# Tuning a minibinder against a phosphopantetheine-binding protein

The starting design was a 93-residue helical minibinder that sat with its fourth and fifth helices against a helical face of its target, a phosphopantetheine-binding protein from Pseudomonadota. Every structure and binding outcome here was computed, and none was measured.

Target sequence: SGEMETALARIWQNLLGLEQVGRHDHFFELGGHSLMIVSLIEELRRLGWQLDVRSVFVTPVLAEMAQAIQRDISAFIVPPNLIPEG

Starting binder: SIHDEMRAVIAEGSQEAIAKMLRKLLESEELRAVERAPPTKLVRIMLHQKDFFRDVLEEEDKMSPERKRRVFSAANDLLAFFLEFLEEFEAQQ

The two are predicted to dock like this:
């Protein structure tokens, strides 16, 4: 989705130190290295999404990687409007 | 075989076992064959995974314990995928 691609682009920009990234850019061709992948996945999880580490290597192009992201609906990552009393 | 060794390490999952396996894999004839092959999509994926494995070994002494746990967990997952890709690569030869 557009929201997913936008979020992913911001994460890539921060990790790679780039002012902009395009939807057809390739993570490793832009200078991405393997250990950044751990940070990438953790940032997505903070936003409530999950990405299998395999998908980064198999679908390294931004638009395709964005399609591999899935919503993480575990109770502890669900939006904070849930009331903890029950 | 290196394949059986990878399966055992993946099942064990300890950081020490993973690091030992990565060092062996990076010097293996199986990986050399991948490096010499034409750069098909499969080969390019495997070579990026190799770079991840090399980076893990080169950076492990600099990692906090929490980062090390996360990185080695990812390495173990990638070993499982690398093994699948290696078997596919070898079937094509």
């Amino acid at each position: 989705s557009g929201e997913m691609e936008t979020a992913l682009a911001r994460i890539w920009q921060n990790l790679l130190g780039l002012e902009q990234v395009g939807r057809h850019d390739h993570f490793f061709e832009l200078g991405g290295h393997s250990l950044m992948i751990v940070s990438l996945i953790e940032e997505l999880r903070r936003l409530g999404w999950q990405l299998d580490v395999r998908s980064v290597f198999v679908t390294p192009v931004l638009a395709e990687m964005a399609q591999a992201i899935q919503r993480d609906i575990s109770a502890f990552i669900v939006p904070p409007n849930l009331i903890p009393e029950g | 075989s290196i394949h059986d060794e990878m399966r055992a390490v993946i099942a064990e999952g300890s950081q020490e076992a993973i690091a030992k396996m990565l060092r062996k894999l990076l010097e293996s004839e199986e990986l050399r064959a991948v490096e010499r092959a034409p750069p098909t999509k499969l080969v390019r994926i495997m070579l990026h995974q190799k770079d991840f494995f090399r980076d893990v070994l080169e950076e492990e002494d600099k990692m906090s314990p929490e980062r090390k746990r996360r990185v080695f967990s990812a390495a173990n997952d990638l070993l499982a995928f690398f093994l699948e890709f290696l078997e596919e690569f070898e079937a094509q030869q």

On binder helix 4, Ile45, His48, Gln49 and Phe52 gathered around target Phe57. Binder Phe52 also made a backbone hydrogen bond with target Ser34, while binder Asp55 and Glu59 lay against target Leu35. Along helix 5, Arg70 met target Glu42, Val71 met target Val38, Leu78 covered target Val53 and Phe57, Phe81 leaned on target Arg54, and Phe85 reached target Val58.

Each mutant was built from and compared with the best design so far, called the template. All changes were in the binder.

## p.Lys41Ala

With p.Lys41Ala, predicted affinity stayed about level. The lysine, on helix 4, had only grazed target Val58, and alanine made no lasting contact. Binder Ile45 also lost touch with target Phe57, apparently at little cost. The starting design remained the template.

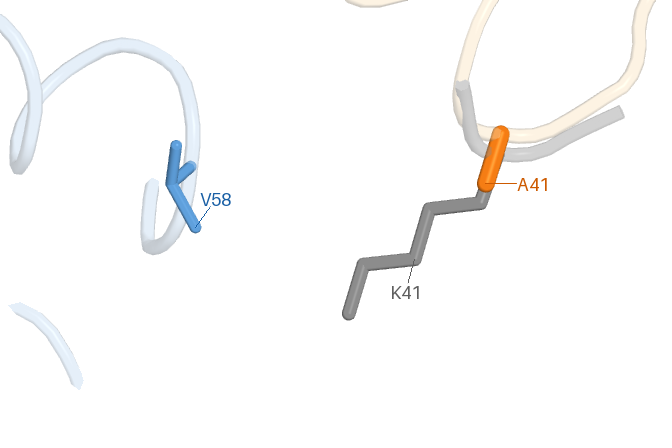
The p.Lys41Ala change beside target Val58, with the old side chain in gray, the new one in orange and the target in blue. Throughout, dashed lines are the polar contacts of just the one model drawn; the description keeps to bonds found in a majority of the models.

## p.His48Tyr and p.Phe81Leu

Pairing p.His48Tyr with p.Phe81Leu made predicted affinity fall sharply. In the template, His48 on helix 4 touched target Phe28 and Phe57, and Phe81 on helix 5 rested against target Arg54. The mutant could not be placed reliably on the target, so there were no new contacts to explain the loss or assign it to either change. Neither was kept.

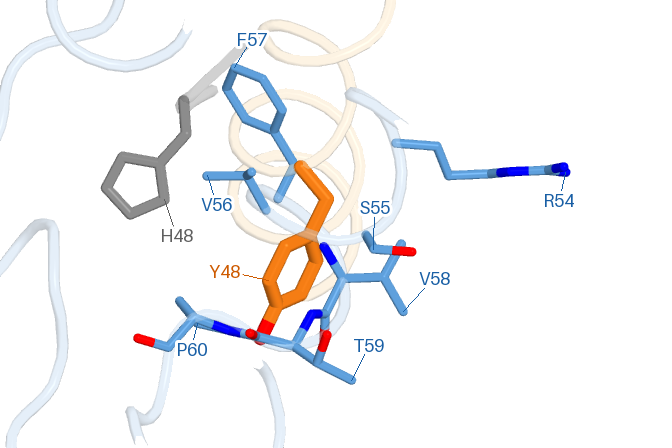
The p.His48Tyr change, overlaid on the earlier design's pose, near the target stretch from Arg54 to Pro60.

## p.Ala74Leu

Predicted affinity rose with p.Ala74Leu. The alanine on helix 5 had scarcely reached target Val38 and Val53, whereas leucine settled against target Val38 and Ile41. The longer aliphatic side chain probably filled hydrophobic space that a methyl group had left open. Elsewhere, binder Asp55 gained a hydrogen bond to target Ser34 and binder Phe81 met target Asp52, although binder Phe52 left target Leu35. This mutant became the template.

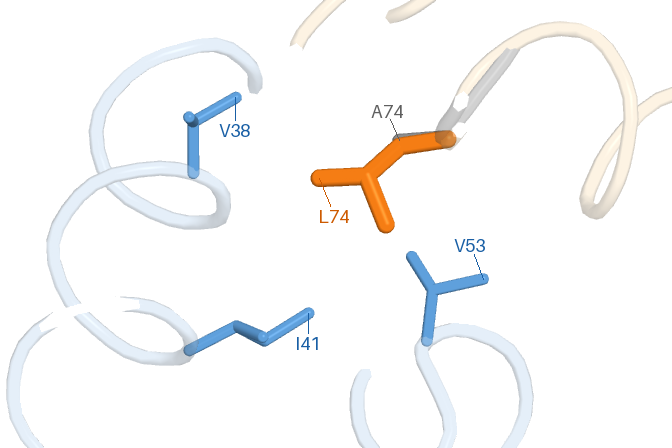
The p.Ala74Leu change among target Val38, Ile41 and Val53, with the old binder overlaid on the new pose.

## p.Gln49Ile and p.Glu58Lys

The mutant carrying p.Gln49Ile and p.Glu58Lys, both on helix 4, showed a rise in predicted affinity. Position 49 touched target Phe57 before and after, while binder position 58 had no stable partner in either form. Replacing a polar amide with hydrocarbon beside an aromatic ring is a plausible benefit, but the charge reversal may also have contributed.

On helix 5, Leu78 picked up target Arg54, Phe81 traded target Asp52 for Val58, and Phe85 let go of that valine. Both changes were carried forward.

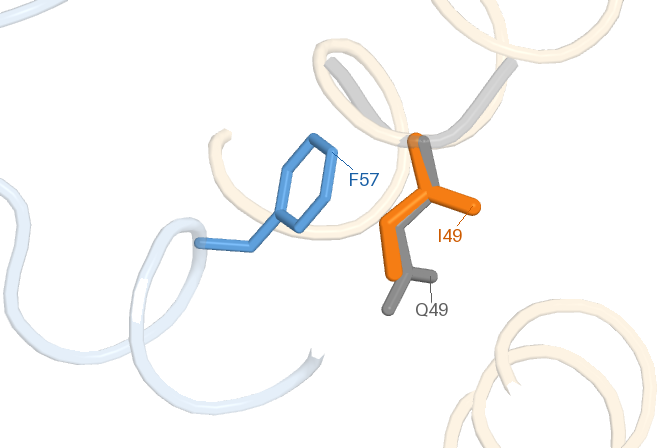
The p.Gln49Ile change next to target Phe57.

## p.Ile49Phe

A steep fall in predicted affinity followed p.Ile49Phe. The new ring still met target Phe57, but binder Ile45 lost its own contact with that residue, and binder Leu78 came off target Arg54. A bulky ring here may have kept the surrounding side chains from seating. The template retained Ile49.

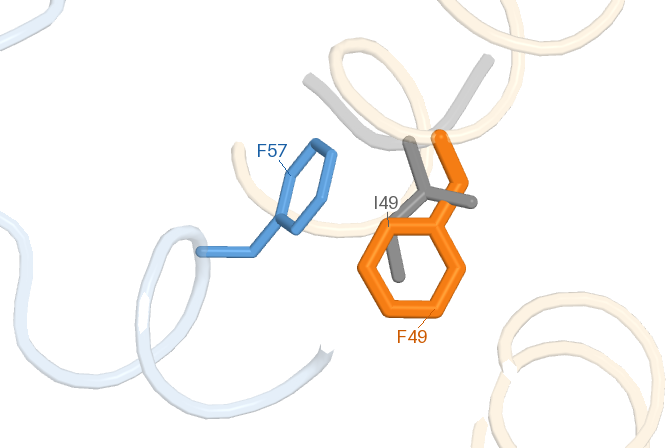
The p.Ile49Phe change next to target Phe57.

## p.Ile49Tyr and p.Arg67Glu

When p.Ile49Tyr was combined with p.Arg67Glu, predicted affinity fell a long way. Tyrosine stayed against target Phe57, while glutamate on helix 5 lost the arginine's faint contact with target Leu35. Also gone were a backbone hydrogen bond between binder Asp51 and target Ser34, and the contacts of binder Leu74 and Leu78 with target Ile41 and Arg54, respectively. This fitted the idea that position 49 has little room for a ring, though the charge reversal could have shared the blame. Both changes were dropped.

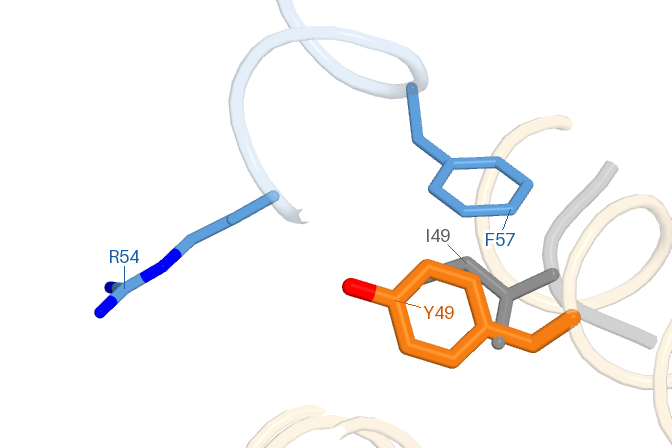
The p.Ile49Tyr change with target Arg54 and Phe57.

## p.Gln15Glu

The p.Gln15Glu change left predicted affinity essentially where it was. This position lay on helix 2, away from the interface, and neither the amide nor the acid engaged the target. The change was not adopted.

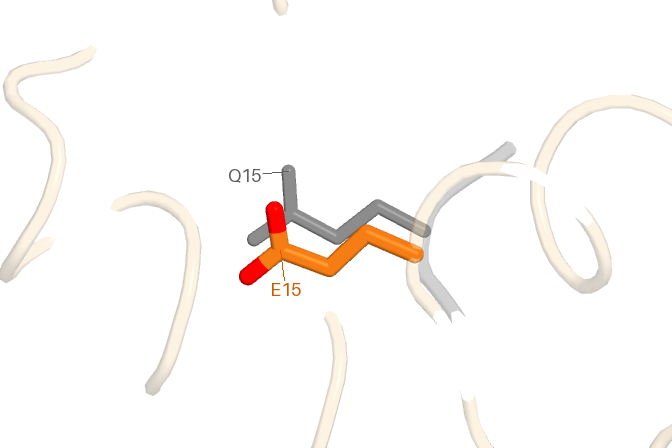
The p.Gln15Glu change, with no target residue near enough to draw.

## p.Phe52Glu

Predicted affinity fell heavily with p.Phe52Glu. The phenylalanine on helix 4 had touched target Ser34 and Phe57 and shared a backbone hydrogen bond with the serine. Glutamate kept only the Phe57 contact. Binder Asp51 lost its backbone bond with target Ser34 too, and binder Leu78 parted from target Arg54. A carboxylate is costly to strip of water and probably suited this largely nonpolar spot poorly. Phe52 stayed in the template.

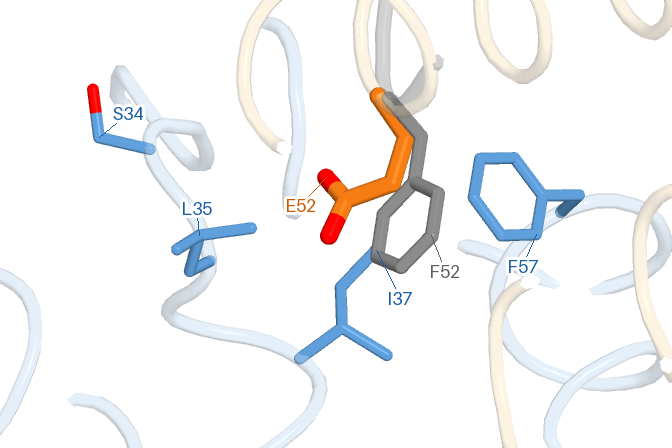
The p.Phe52Glu change among target Ser34, Leu35, Ile37 and Phe57.

## p.His48Phe and p.Leu78Phe

Together, p.His48Phe and p.Leu78Phe produced a large fall in predicted affinity. Binder position 48 kept target Phe57 but lost target Phe28. On helix 5, position 78 held target Val53 and Phe57 while exchanging target Arg54 for Ile37, and binder Phe81 gained target Val53.

Meanwhile, target Ser34 lost its backbone hydrogen bonds with binder Asp51 and Phe52, along with its packing against binder Asp55. The added bulk may have shifted helix 4 off the serine, though this mutant could not show which ring mattered more. The pair was discarded.

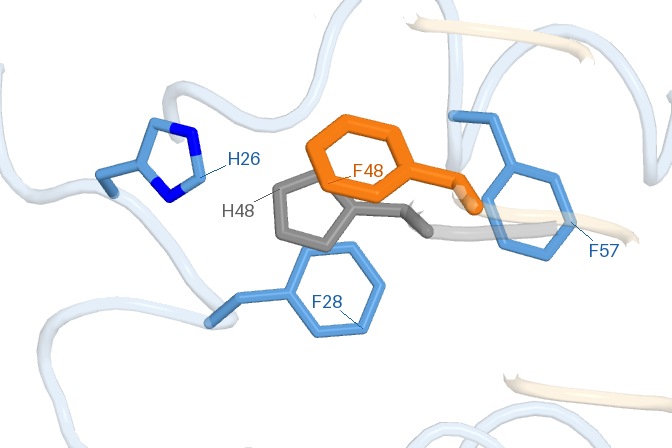
The p.His48Phe change with target His26, Phe28 and Phe57.

## p.Phe81Leu

On its own, p.Phe81Leu made predicted affinity rise. Phenylalanine had touched target Arg54 and Val58, and leucine kept just the arginine. Binder Phe85 regained target Val58 as binder Ile45 lost it. The smaller side chain may have let helix 5 sit more comfortably, although the contacts offered no clear explanation.

Leu81 joined the template. Its success pointed to p.His48Tyr as the likelier problem in the earlier pairing, with the caveat that the template had changed since then.

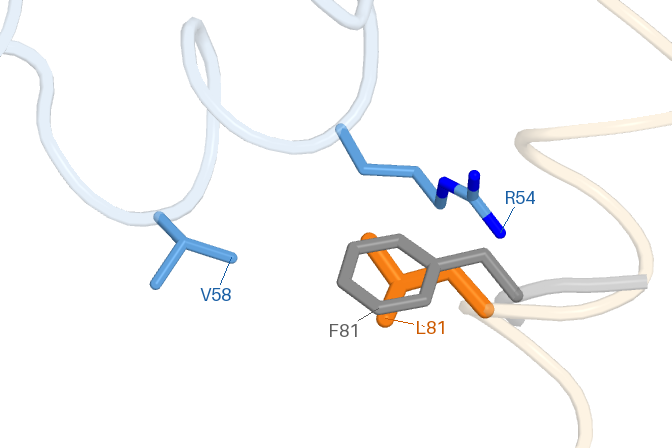
The p.Phe81Leu change beside target Arg54 and Val58.

## p.Val56Leu

No real shift in predicted affinity came from p.Val56Leu. Valine and leucine alike only brushed target Leu35 from helix 4. Binder Phe52 gained a contact with that same target residue, to no evident benefit, and the template kept Val56.

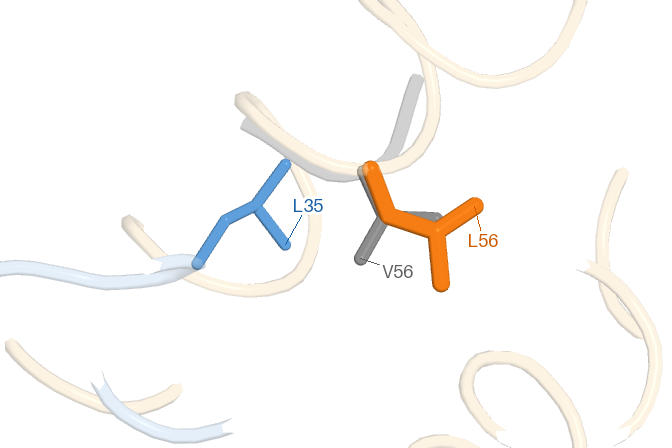
The p.Val56Leu change near target Leu35.

## p.Phe52His and p.Asp77Gln

With p.Phe52His and p.Asp77Gln, predicted affinity fell steeply. Histidine still touched target Ser34 and Phe57 and hydrogen-bonded to the serine's backbone, but it lacked the contact with target Val38 that phenylalanine made in this template. On helix 5, Asp77 had skimmed target Val53 and Arg54, whereas glutamine lay against the valine. A smaller, more polar ring at binder position 52 may have covered the hydrophobic surface less well, but the two changes were not separated. Neither was retained.

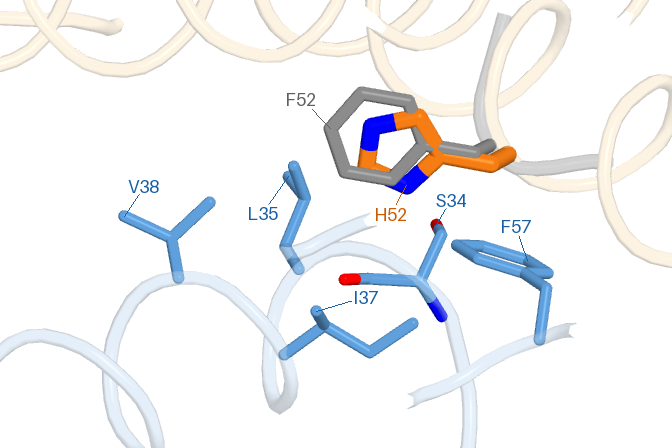
The p.Phe52His change among target Ser34, Leu35, Ile37, Val38 and Phe57.

## p.His48Phe

Made alone, p.His48Phe caused predicted affinity to fall. Phenylalanine touched target Phe28 and Phe57 just as histidine had, and binder Phe52 added target Leu35, so the contacts did not account for the loss. Histidine's compact size or its polar nitrogens may have suited the site better. The template kept His48.

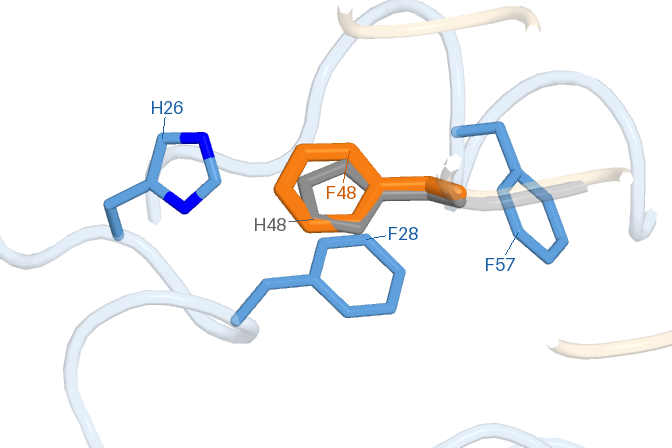
The p.His48Phe change near target His26, Phe28 and Phe57.

## p.Ile49Leu

Predicted affinity held steady after p.Ile49Leu. Both isomers lay against target Phe57, and no other contacts changed. The site seemed to accept a medium aliphatic side chain wherever it branched. Ile49 remained in place.

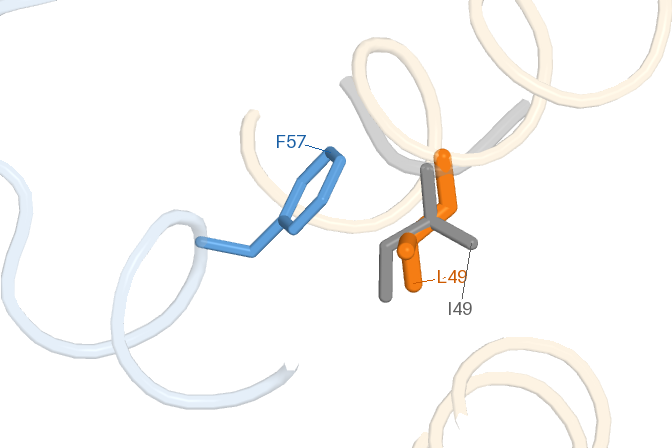
The p.Ile49Leu change next to target Phe57.

## p.Phe85Trp

The p.Phe85Trp mutant roughly matched the template in predicted affinity. From helix 5, tryptophan kept target Val58 and also reached target Phe57. Binder Phe52 moved from target Phe57 to Leu35 and Ile37, and binder Ile45 gained target Phe28. The gains and the loss may have offset each other, and the change was left out.

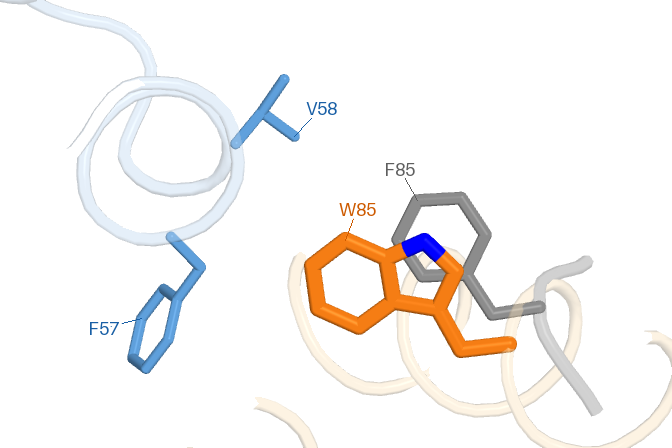
The p.Phe85Trp change with target Phe57 and Val58.

## p.Leu74Met and p.Leu78Phe

Combining p.Leu74Met and p.Leu78Phe on helix 5 brought a sharp fall in predicted affinity. Methionine kept target Val38 and Ile41 but swapped target Val53 for Ile37. Phenylalanine kept target Val53 and Phe57 and also reached Ile37, giving up target Arg54.

Binder Phe52 shifted from target Phe57 to Leu35, binder Phe85 left target Val58, and binder Glu84 formed a salt bridge with target Arg54. Both mutants containing Phe78 fared badly, suggesting crowding there, but that change was never tested alone. The template kept both leucines.

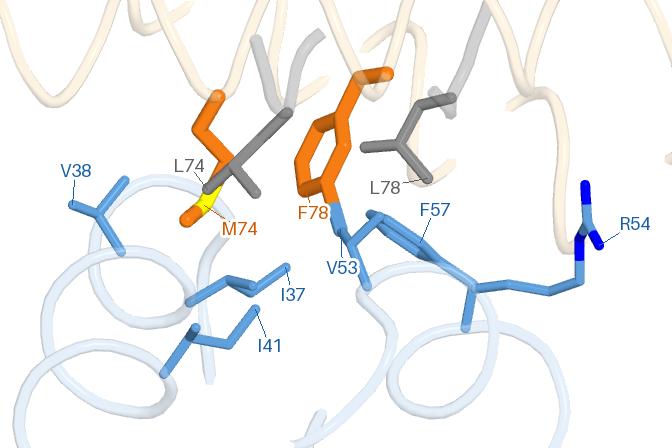
The p.Leu74Met and p.Leu78Phe changes with target Ile37, Val38, Ile41, Val53, Arg54 and Phe57.

## p.Asp55Tyr and p.Leu81Val

For p.Asp55Tyr with p.Leu81Val, predicted affinity fell. Tyrosine on helix 4 touched target Ser34 and Leu35 but lost the aspartate's hydrogen bond to the serine. Valine, like leucine, met target Arg54. Binder Phe52, Glu59 and Leu78 lost target Phe57, Leu35 and Arg54, respectively, while binder Glu84 gained a salt bridge with that arginine. The missing hydrogen bond, the shorter valine or both could have been responsible, and neither change was kept.

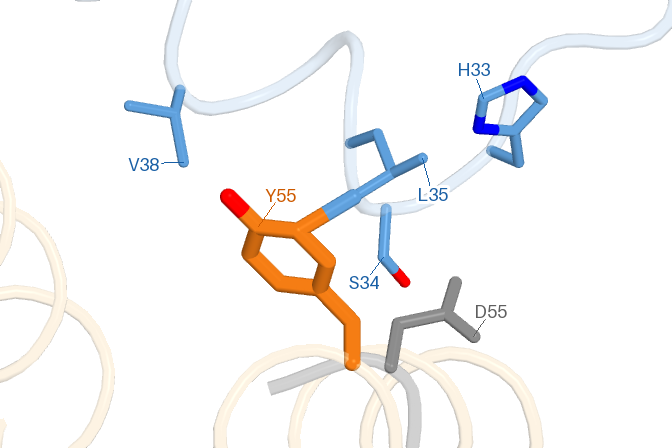
The p.Asp55Tyr change among target His33, Ser34, Leu35 and Val38.

## The final design and what the target wants

The best design overall carried p.Gln49Ile, p.Glu58Lys, p.Ala74Leu and p.Phe81Leu. Its predicted affinity had risen far above that of the starting design, and its interface was modelled with confidence.

Final binder: SIHDEMRAVIAEGSQEAIAKMLRKLLESEELRAVERAPPTKLVRIMLHIKDFFRDVLKEEDKMSPERKRRVFSLANDLLALFLEFLEEFEAQQ

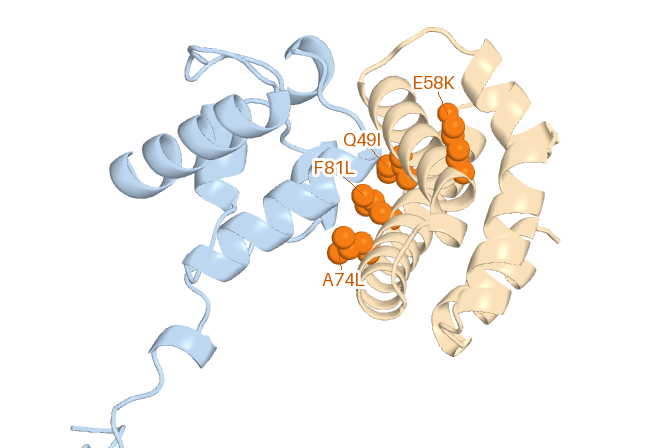
The whole final complex, with the target in pale blue, the binder in pale orange and side chains that differ from the start as orange spheres.

The predictions favored a binder that surrounded target Phe57 with side chains of well-matched size. On helix 4, that meant Ile45, a histidine at 48 that also met target Phe28, isoleucine or leucine at 49, and phenylalanine at 52. Target Ser34 served as a polar anchor, sharing hydrogen bonds with binder Asp51, Phe52 and Asp55.

On helix 5, they favored leucines at 74, 78 and 81, running from target Val38 and Ile41 across to target Val53 and Arg54. Binder Val71 and an aromatic residue at 85 flanked this strip, and binder Arg67 and Arg70 formed salt bridges with target Glu42.

The clearest things to avoid in the binder were phenylalanine at 48 or 49 and glutamate at 52. Tyrosine at 48, 49 or 55, histidine at 52 and phenylalanine at 78 were also suspect, though seen only in paired changes. Overall, the predictions favored medium aliphatic side chains for filling space, and none of the mutants that introduced a new aromatic side chain improved on its template.